# Designing a minibinder against HPr

The target is the phosphocarrier protein HPr from Microbacteriaceae.

Target sequence: MTRASQTVVVVNPSGLHARPATELSRLAGSLESSVQIAARGRSVNGASVLGVMSLGIGRGDEIEVTCDGPTADIDLDTLITAVESGLGESLS

Starting binder: NPFDKVLNKILRGFRRLLRYYEAEEADLDEAERTYNEIEDMIDDGLKESDDDEDKEILKLIKKDAKELFKKIKKKHQ

Every structure and outcome here is computed rather than measured, with each effect drawn from a comparison of predicted interfaces.

## The target helix around Leu50

The first trial puts serine in place of the binder's Asp64, in helix 3. The aspartate packs against target Ser48 and Leu50, and hydrogen-bonds to Ser48 and the backbone of Val49 and Leu50. Is this a gain-of-affinity mutation?

No, predicted affinity falls sharply, and the starting design remains the incumbent, the best so far. The variant has no reliable placement on the target. Serine is probably too short, and lacks the charge, to engage the backbone NH groups as a carboxylate can.

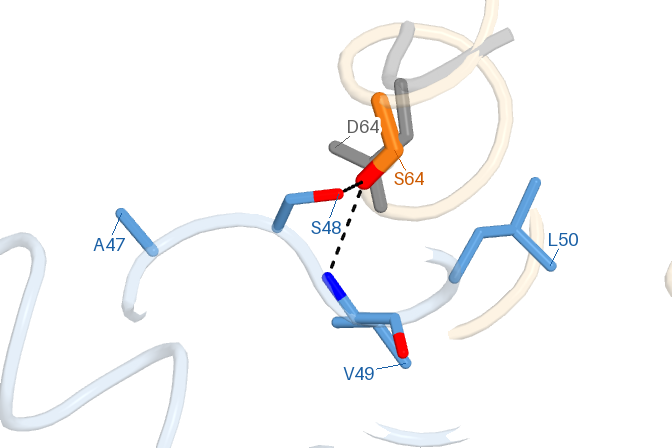
Serine (orange) in place of binder Asp64 (gray), with target Ser48, Val49 and Leu50 in blue. In every panel, a dashed line is a polar contact in that particular model; a bond that most other predictions lack is treated as absent in the text.

In binder helix 1, Leu11 rests on target Leu50, Met53 and Ser54. Would tryptophan in place of Leu11 disrupt binding?

Yes, predicted binding is severely disrupted. No dependable complex emerges, which suggests that the indole ring is too bulky for the space leucine fills.

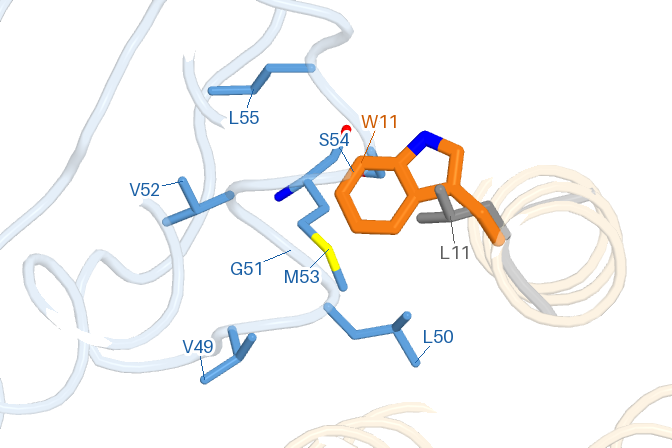
Tryptophan in place of binder Leu11, laid onto the incumbent's pose beside target Leu50, Met53 and Ser54.

## Target Thr22 and the Leu50 patch

This trial puts asparagine in place of binder Leu18, which grazes target Arg42 and Ser54, and glutamine in place of binder Ile57, which sits against target Thr22. Does the variant gain or lose affinity?

It loses a great deal of predicted affinity. Gln57 still meets Thr22, but Asn18 makes no lasting contact. Binder Ile10 also leaves target Leu50, and binder Glu53 loses its salt bridge to target Arg19. Both mutations trade hydrocarbon for a polar amide, and this trial cannot separate their effects.

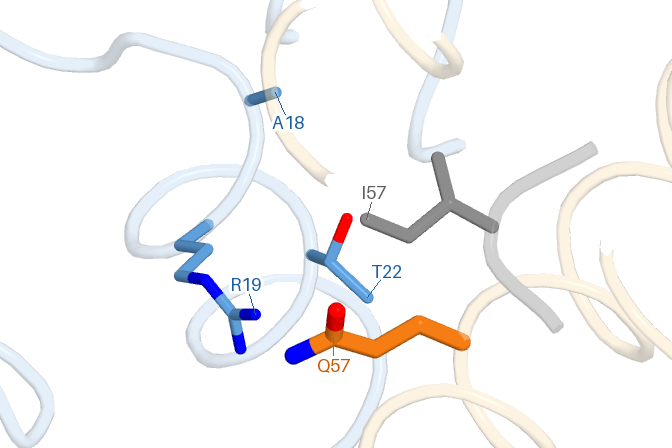
Glutamine in place of binder Ile57, with target Ala18, Arg19 and Thr22.

Phe14, in binder helix 1, lies across target Leu50, Gly51 and Ser54. Does methionine in place of Phe14 damage binding?

It does; modelled binding suffers badly, and the binder's position becomes uncertain. Glycine leaves a shallow opening on a helix surface, which a flat, rigid ring probably covers better than a flexible chain does.

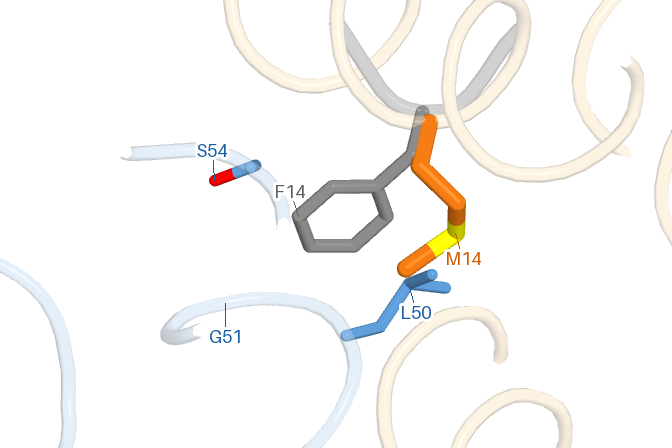
Methionine in place of binder Phe14, laid onto the incumbent's pose over target Leu50, Gly51 and Ser54.

Now glutamine in place of Ile57, the binder's helix 3 contact with target Thr22, comes alone. Does the binder become less sticky?

Yes, it is predicted to be far less sticky, with no trustworthy bound arrangement. This mutation could therefore account for the earlier pair's loss, though the effect of binder Asn18 stays unknown. Threonine's methyl group likely suits a nonpolar partner better than an amide.

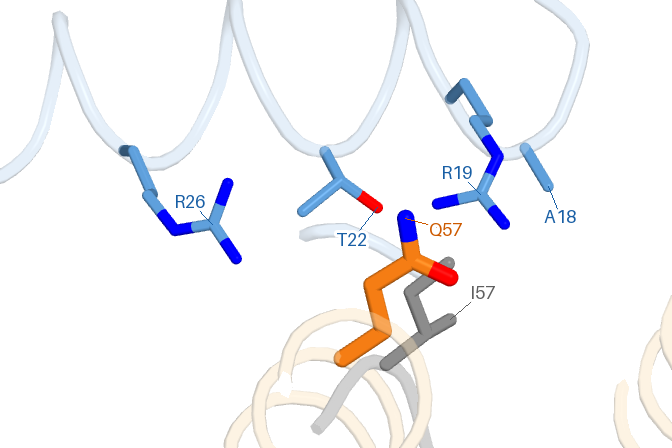
Glutamine in place of binder Ile57, with target Ala18, Arg19, Thr22 and Arg26.

Ala65, in binder helix 3, only brushes target Leu50. Is leucine in place of Ala65 a gain-of-affinity mutation?

No, predicted affinity is about unchanged, and the incumbent stays. Leu65 makes the same marginal contact, while binder Ile10 and Phe14 lose their packing on target Leu50 and Gly51, respectively. The position seems too peripheral for the added bulk to help.

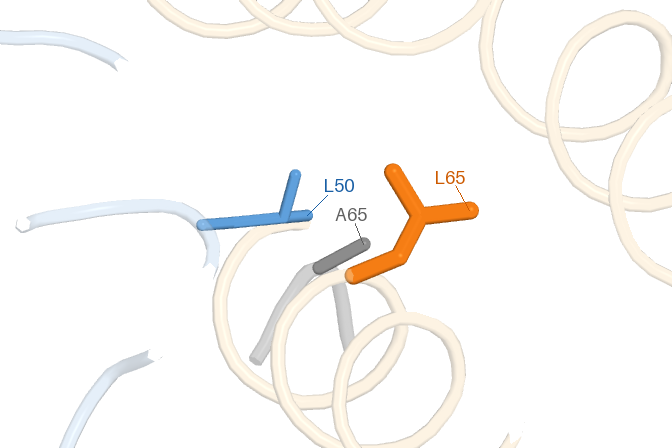
Leucine in place of binder Ala65, near target Leu50.

## The target's arginines and the surface between them

Binder Glu22 forms a salt bridge with target Arg42, and binder Glu56 just reaches target Arg26. Would methionine in place of Glu22, together with lysine in place of Glu56, disrupt binding?

Yes, predicted binding weakens. Neither new side chain stays in touch with the target. Binder Ile10 and Ile61 part from target Leu50 and Val49, respectively, and binder Glu53 loses its bridge to target Arg19. Removing two negative charges and adding a positive one near arginines may be unfavorable, but neither mutation is isolated.

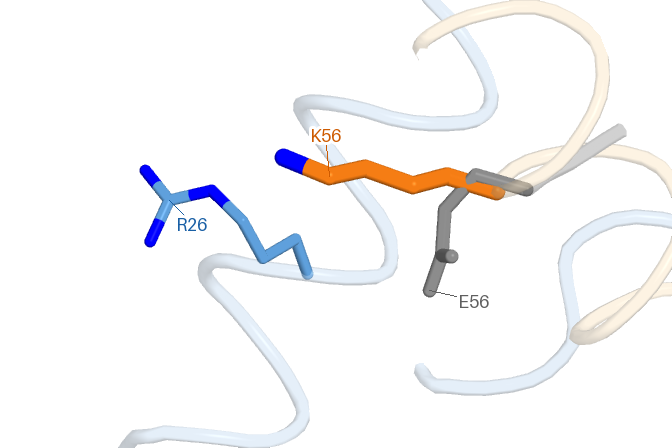
Lysine in place of binder Glu56, near target Arg26.

Next comes phenylalanine in place of binder Leu11, whose partners are target Leu50, Met53 and Ser54. Does this variant gain or lose affinity?

It loses affinity in the prediction. Phe11 keeps Met53 and Ser54 but misses Leu50, as does binder Ile10, and binder Phe14 comes off target Gly51 and Ser54. As with tryptophan, a ring appears to fit poorly, here unsettling its neighbors.

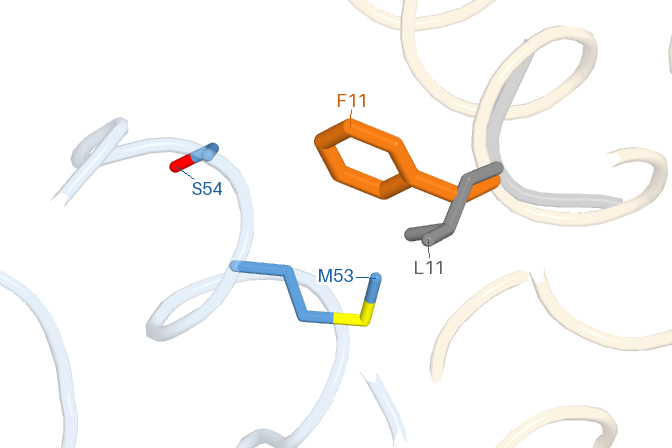
Phenylalanine in place of binder Leu11, with the old binder laid onto the new pose by target Met53 and Ser54.

Glutamine in place of binder Glu56 removes the charge from a side chain that skims target Arg26. Does it damage binding?

It doesn't; computed binding is essentially stable, and the incumbent is retained. Gln56 has no persistent partner, so the faint contact with Arg26 probably contributes little.

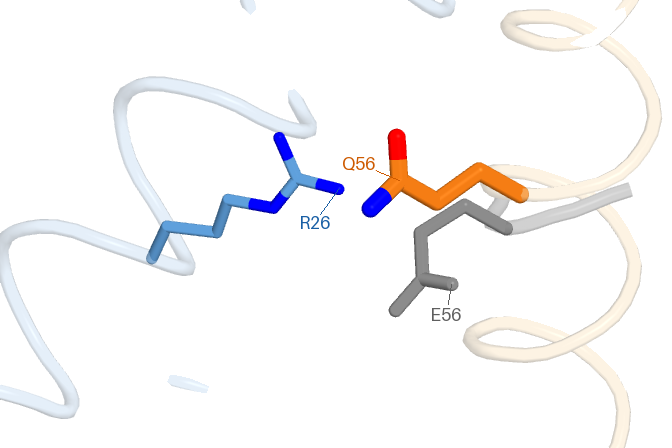
Glutamine in place of binder Glu56, near target Arg26.

With asparagine in place of Glu22, binder helix 1 gives up the carboxylate that pairs with target Arg42. Does the binder become less sticky?

No, it is predicted to be about equally sticky, and the incumbent stands. The salt bridge disappears at little apparent cost, perhaps because water competes for it. The earlier loss with binder Met22 and Lys56 may thus reflect the residues introduced, or their combination, more than either contact removed.

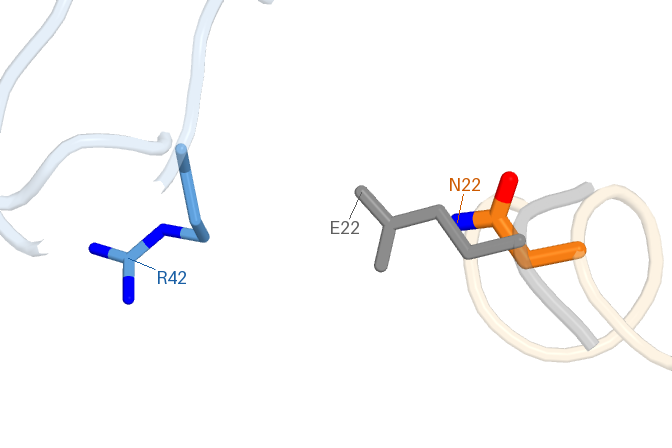
Asparagine in place of binder Glu22, near target Arg42.

## From target Ala18 across to Val49

This trial puts asparagine in place of binder Ile57, which leans on target Thr22. Is that a gain-of-affinity mutation?

No, it greatly reduces predicted affinity and leaves no well-defined complex. Amides of two lengths have now fared badly here, pointing to a need for nonpolar packing.

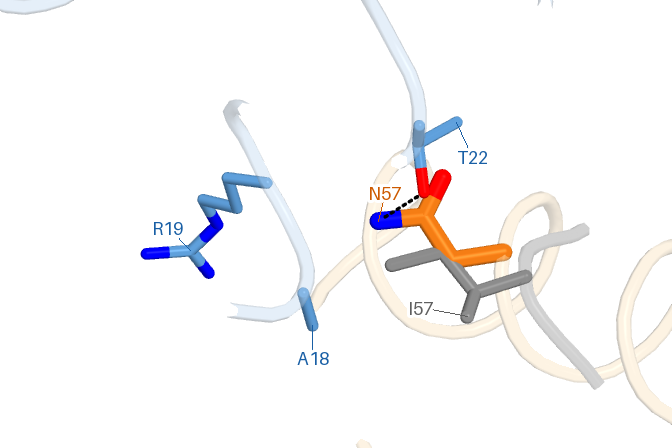
Asparagine in place of binder Ile57, with target Ala18, Arg19 and Thr22.

In binder helix 3, Glu53 packs against target Arg19 and forms a salt bridge with it, while Leu60 touches target Val49. Would valine in place of Glu53, plus tryptophan in place of Leu60, disrupt binding?

Yes, binding is expected to weaken. Val53 touches Arg19 without the charge pairing. Trp60 spreads over target Ser25, Arg26 and Val49 and hydrogen-bonds to the backbone of Ala47, yet binder Ile10 loses target Leu50 and binder Ile61 loses Val49. The new contacts seemingly fail to repay the lost ones, though either mutation could be responsible.

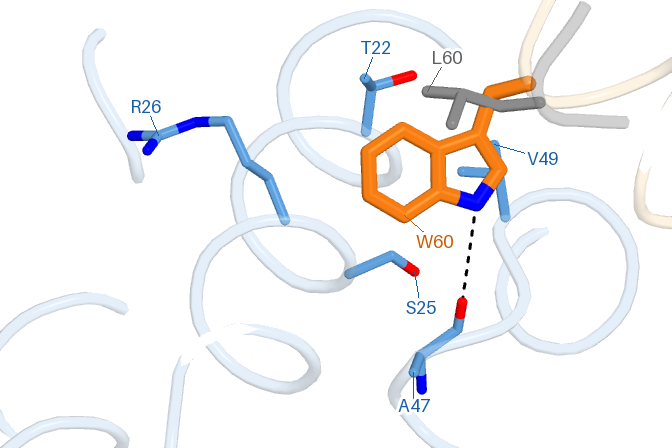
Tryptophan in place of binder Leu60, with target Ser25, Arg26, Ala47 and Val49.

Phe3, at the start of binder helix 1, has no regular contact with the target. With leucine in place of Phe3, does the binder gain or lose affinity?

It gains predicted affinity, and this variant becomes the incumbent. Leu3 only grazes target Ala18, but target Arg19 acquires a salt bridge from binder Asp51 and packing from binder Ile57. The smaller side chain may let this end of the binder settle closer.

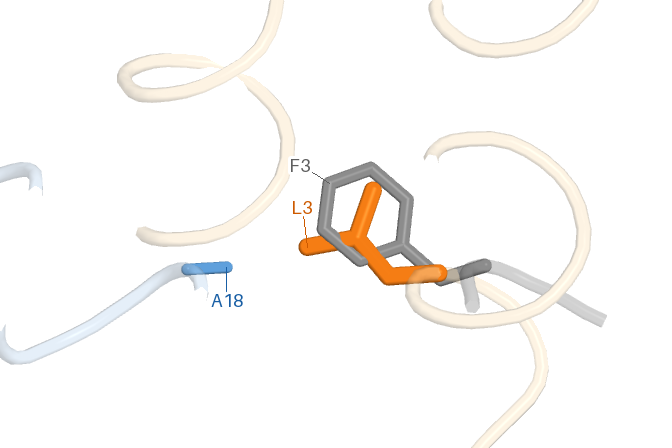
Leucine in place of binder Phe3, near target Ala18.

## A binder loop and the contacts around target Leu50

Binder Glu25 lies in a loop, without a consistent target partner. With Leu3 carried forward, does serine in place of Glu25 damage binding?

It doesn't; predicted binding holds about level, and the mutation is not kept. Serine finds no partner either, as might be expected outside the interface.

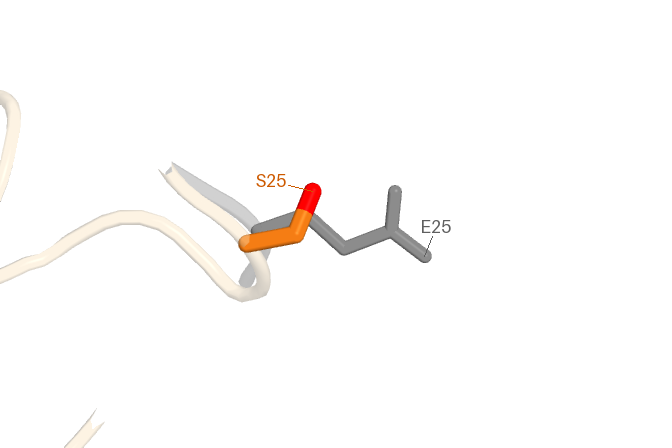
Serine in place of binder Glu25, with no target residue near enough to draw.

Binder Phe14 covers target Leu50, Gly51 and Ser54, and binder Leu60 meets target Val49. With leucine in place of Phe14 and tyrosine in place of Leu60, does the binder become less sticky?

Yes, far less sticky by prediction, and it cannot be placed with confidence. The methionine result makes the missing ring at position 14 a plausible cause, but tyrosine's bulk may contribute.

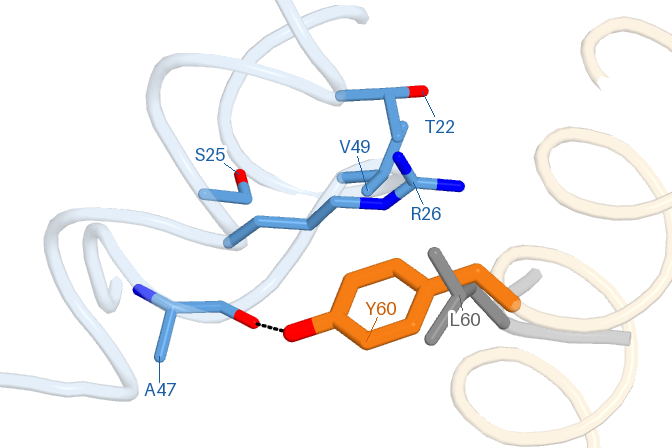
Tyrosine in place of binder Leu60, with target Thr22, Ser25, Arg26, Ala47 and Val49.

The next trial puts glutamate in place of binder Leu11, against target Leu50, Met53 and Ser54. Is this a gain-of-affinity mutation?

No, computed affinity drops steeply. Glu11 retains only Met53, and binder Leu7, Ile10 and Phe14 lose target Met53, Leu50 and Gly51, respectively. Burying a carboxylate on this largely nonpolar surface is probably costly.

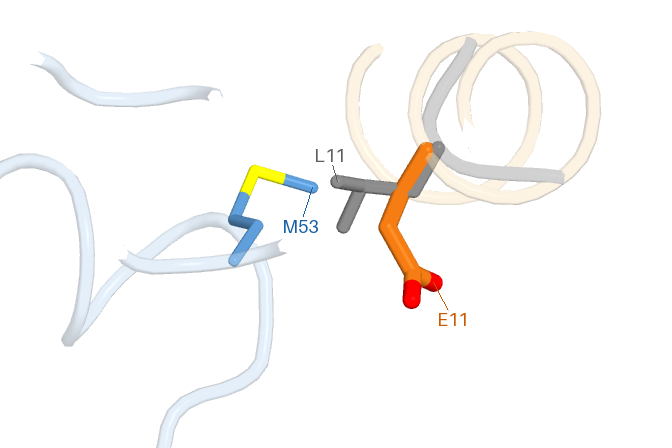
Glutamate in place of binder Leu11, with the old binder laid onto the new pose by target Met53.

Ile61, in binder helix 3, nestles against target Val49 and Leu50. Would lysine in place of Ile61 disrupt binding when joined by leucine in place of Phe14, the binder's ring over target Leu50, Gly51 and Ser54?

Yes, modelled binding is heavily disrupted, with no credible bound position. A charge facing hydrocarbon and a missing ring are both reasonable suspects. Leu14 appears only in paired mutations, so its share is unknown.

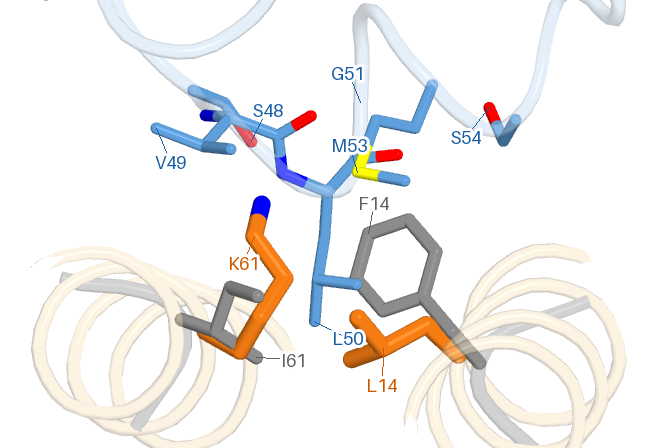
Leucine in place of binder Phe14 and lysine in place of Ile61, laid onto the incumbent's pose around target Val49, Leu50, Gly51 and Ser54.

Methionine in place of binder Ile61 offers target Val49 and Leu50 an unbranched partner. Does the variant gain or lose affinity?

It gains a great deal of predicted affinity and becomes the incumbent. Met61 touches the same residues, and the only change elsewhere is that binder Leu11 loses target Ser54. These contacts do not explain the gain; possibly the flexible chain fits the same surface more snugly.

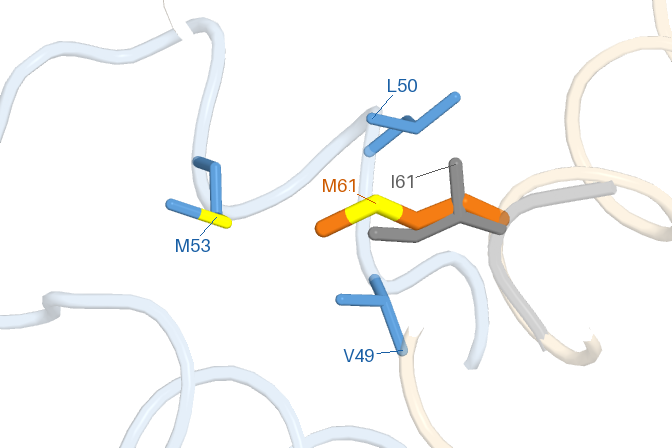
Methionine in place of binder Ile61, with target Val49, Leu50 and Met53.

## Target Met53 and Arg19

In the incumbent, now carrying Leu3 and Met61, Leu7 rests on target Met53 and Asp54 forms a salt bridge with target Arg19. Does alanine in place of Leu7, with glutamate in place of Asp54, damage binding?

It doesn't; predicted binding improves, and both mutations are kept. Ala7 lightly touches target Ala18 and Met53, and Glu54 preserves the bridge. Binder Leu3 now packs against Ala18, and binder Asp4 packs against and hydrogen-bonds to target His17. Binder Glu53 and Ile57 give up packing on Arg19 and Ala18, respectively. A smaller residue 7 might let helix 1 approach while the longer acid maintains its reach, but neither mutation can take the credit alone.

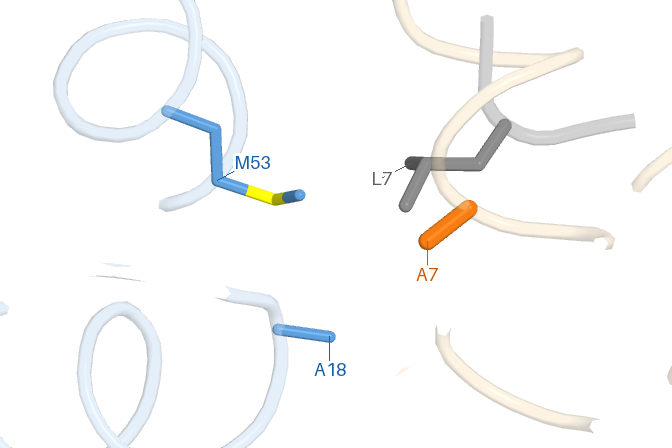
Alanine in place of binder Leu7, with target Ala18 and Met53.

## The whole interface

The best design carries Leu3, Ala7, Glu54 and Met61, and is predicted to bind far better than the start, with a confidently modelled interface.

Final binder: NPLDKVANKILRGFRRLLRYYEAEEADLDEAERTYNEIEDMIDDGLKESDDDEEKEILKLMKKDAKELFKKIKKKHQ

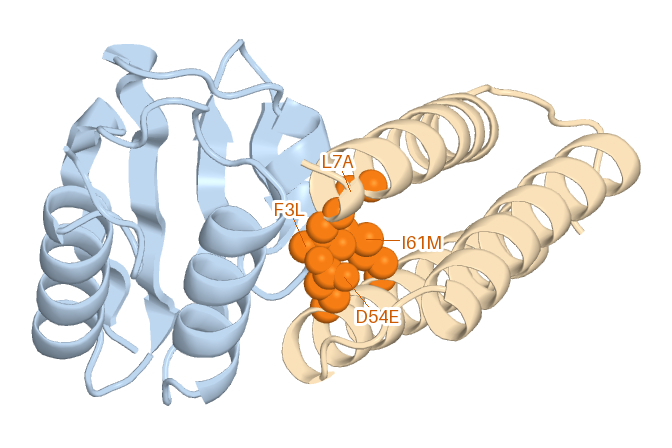
The final complex, with the target pale blue, the binder pale orange and the side chains that differ from the start as orange spheres.

The predictions favor a closely fitted nonpolar surface over the target helix from Val49 to Ser54. On the binder, that means leucine at 11, phenylalanine at 14 and methionine at 61, supported by Ile10 and Leu60. They also favor aspartate at binder position 64, bonded to the backbone of target Val49 and Leu50, and nonpolar isoleucine at 57 against target Thr22.

Near target His17 to Arg19, they favor the binder's smaller Leu3 and the combination of Ala7 with Glu54. In that arrangement binder Asp4 meets His17, while binder Asp51 and Glu54 pair with Arg19. Binder positions 22, 25, 56 and 65 appear tolerant of the single mutations tried.

The predictions discourage aromatic bulk or a negative charge at binder position 11, loss of the ring at 14, amides at 57 and serine at 64. Large rings at 60 and lysine at 56 or 61 also look risky, though that evidence comes only from paired mutations.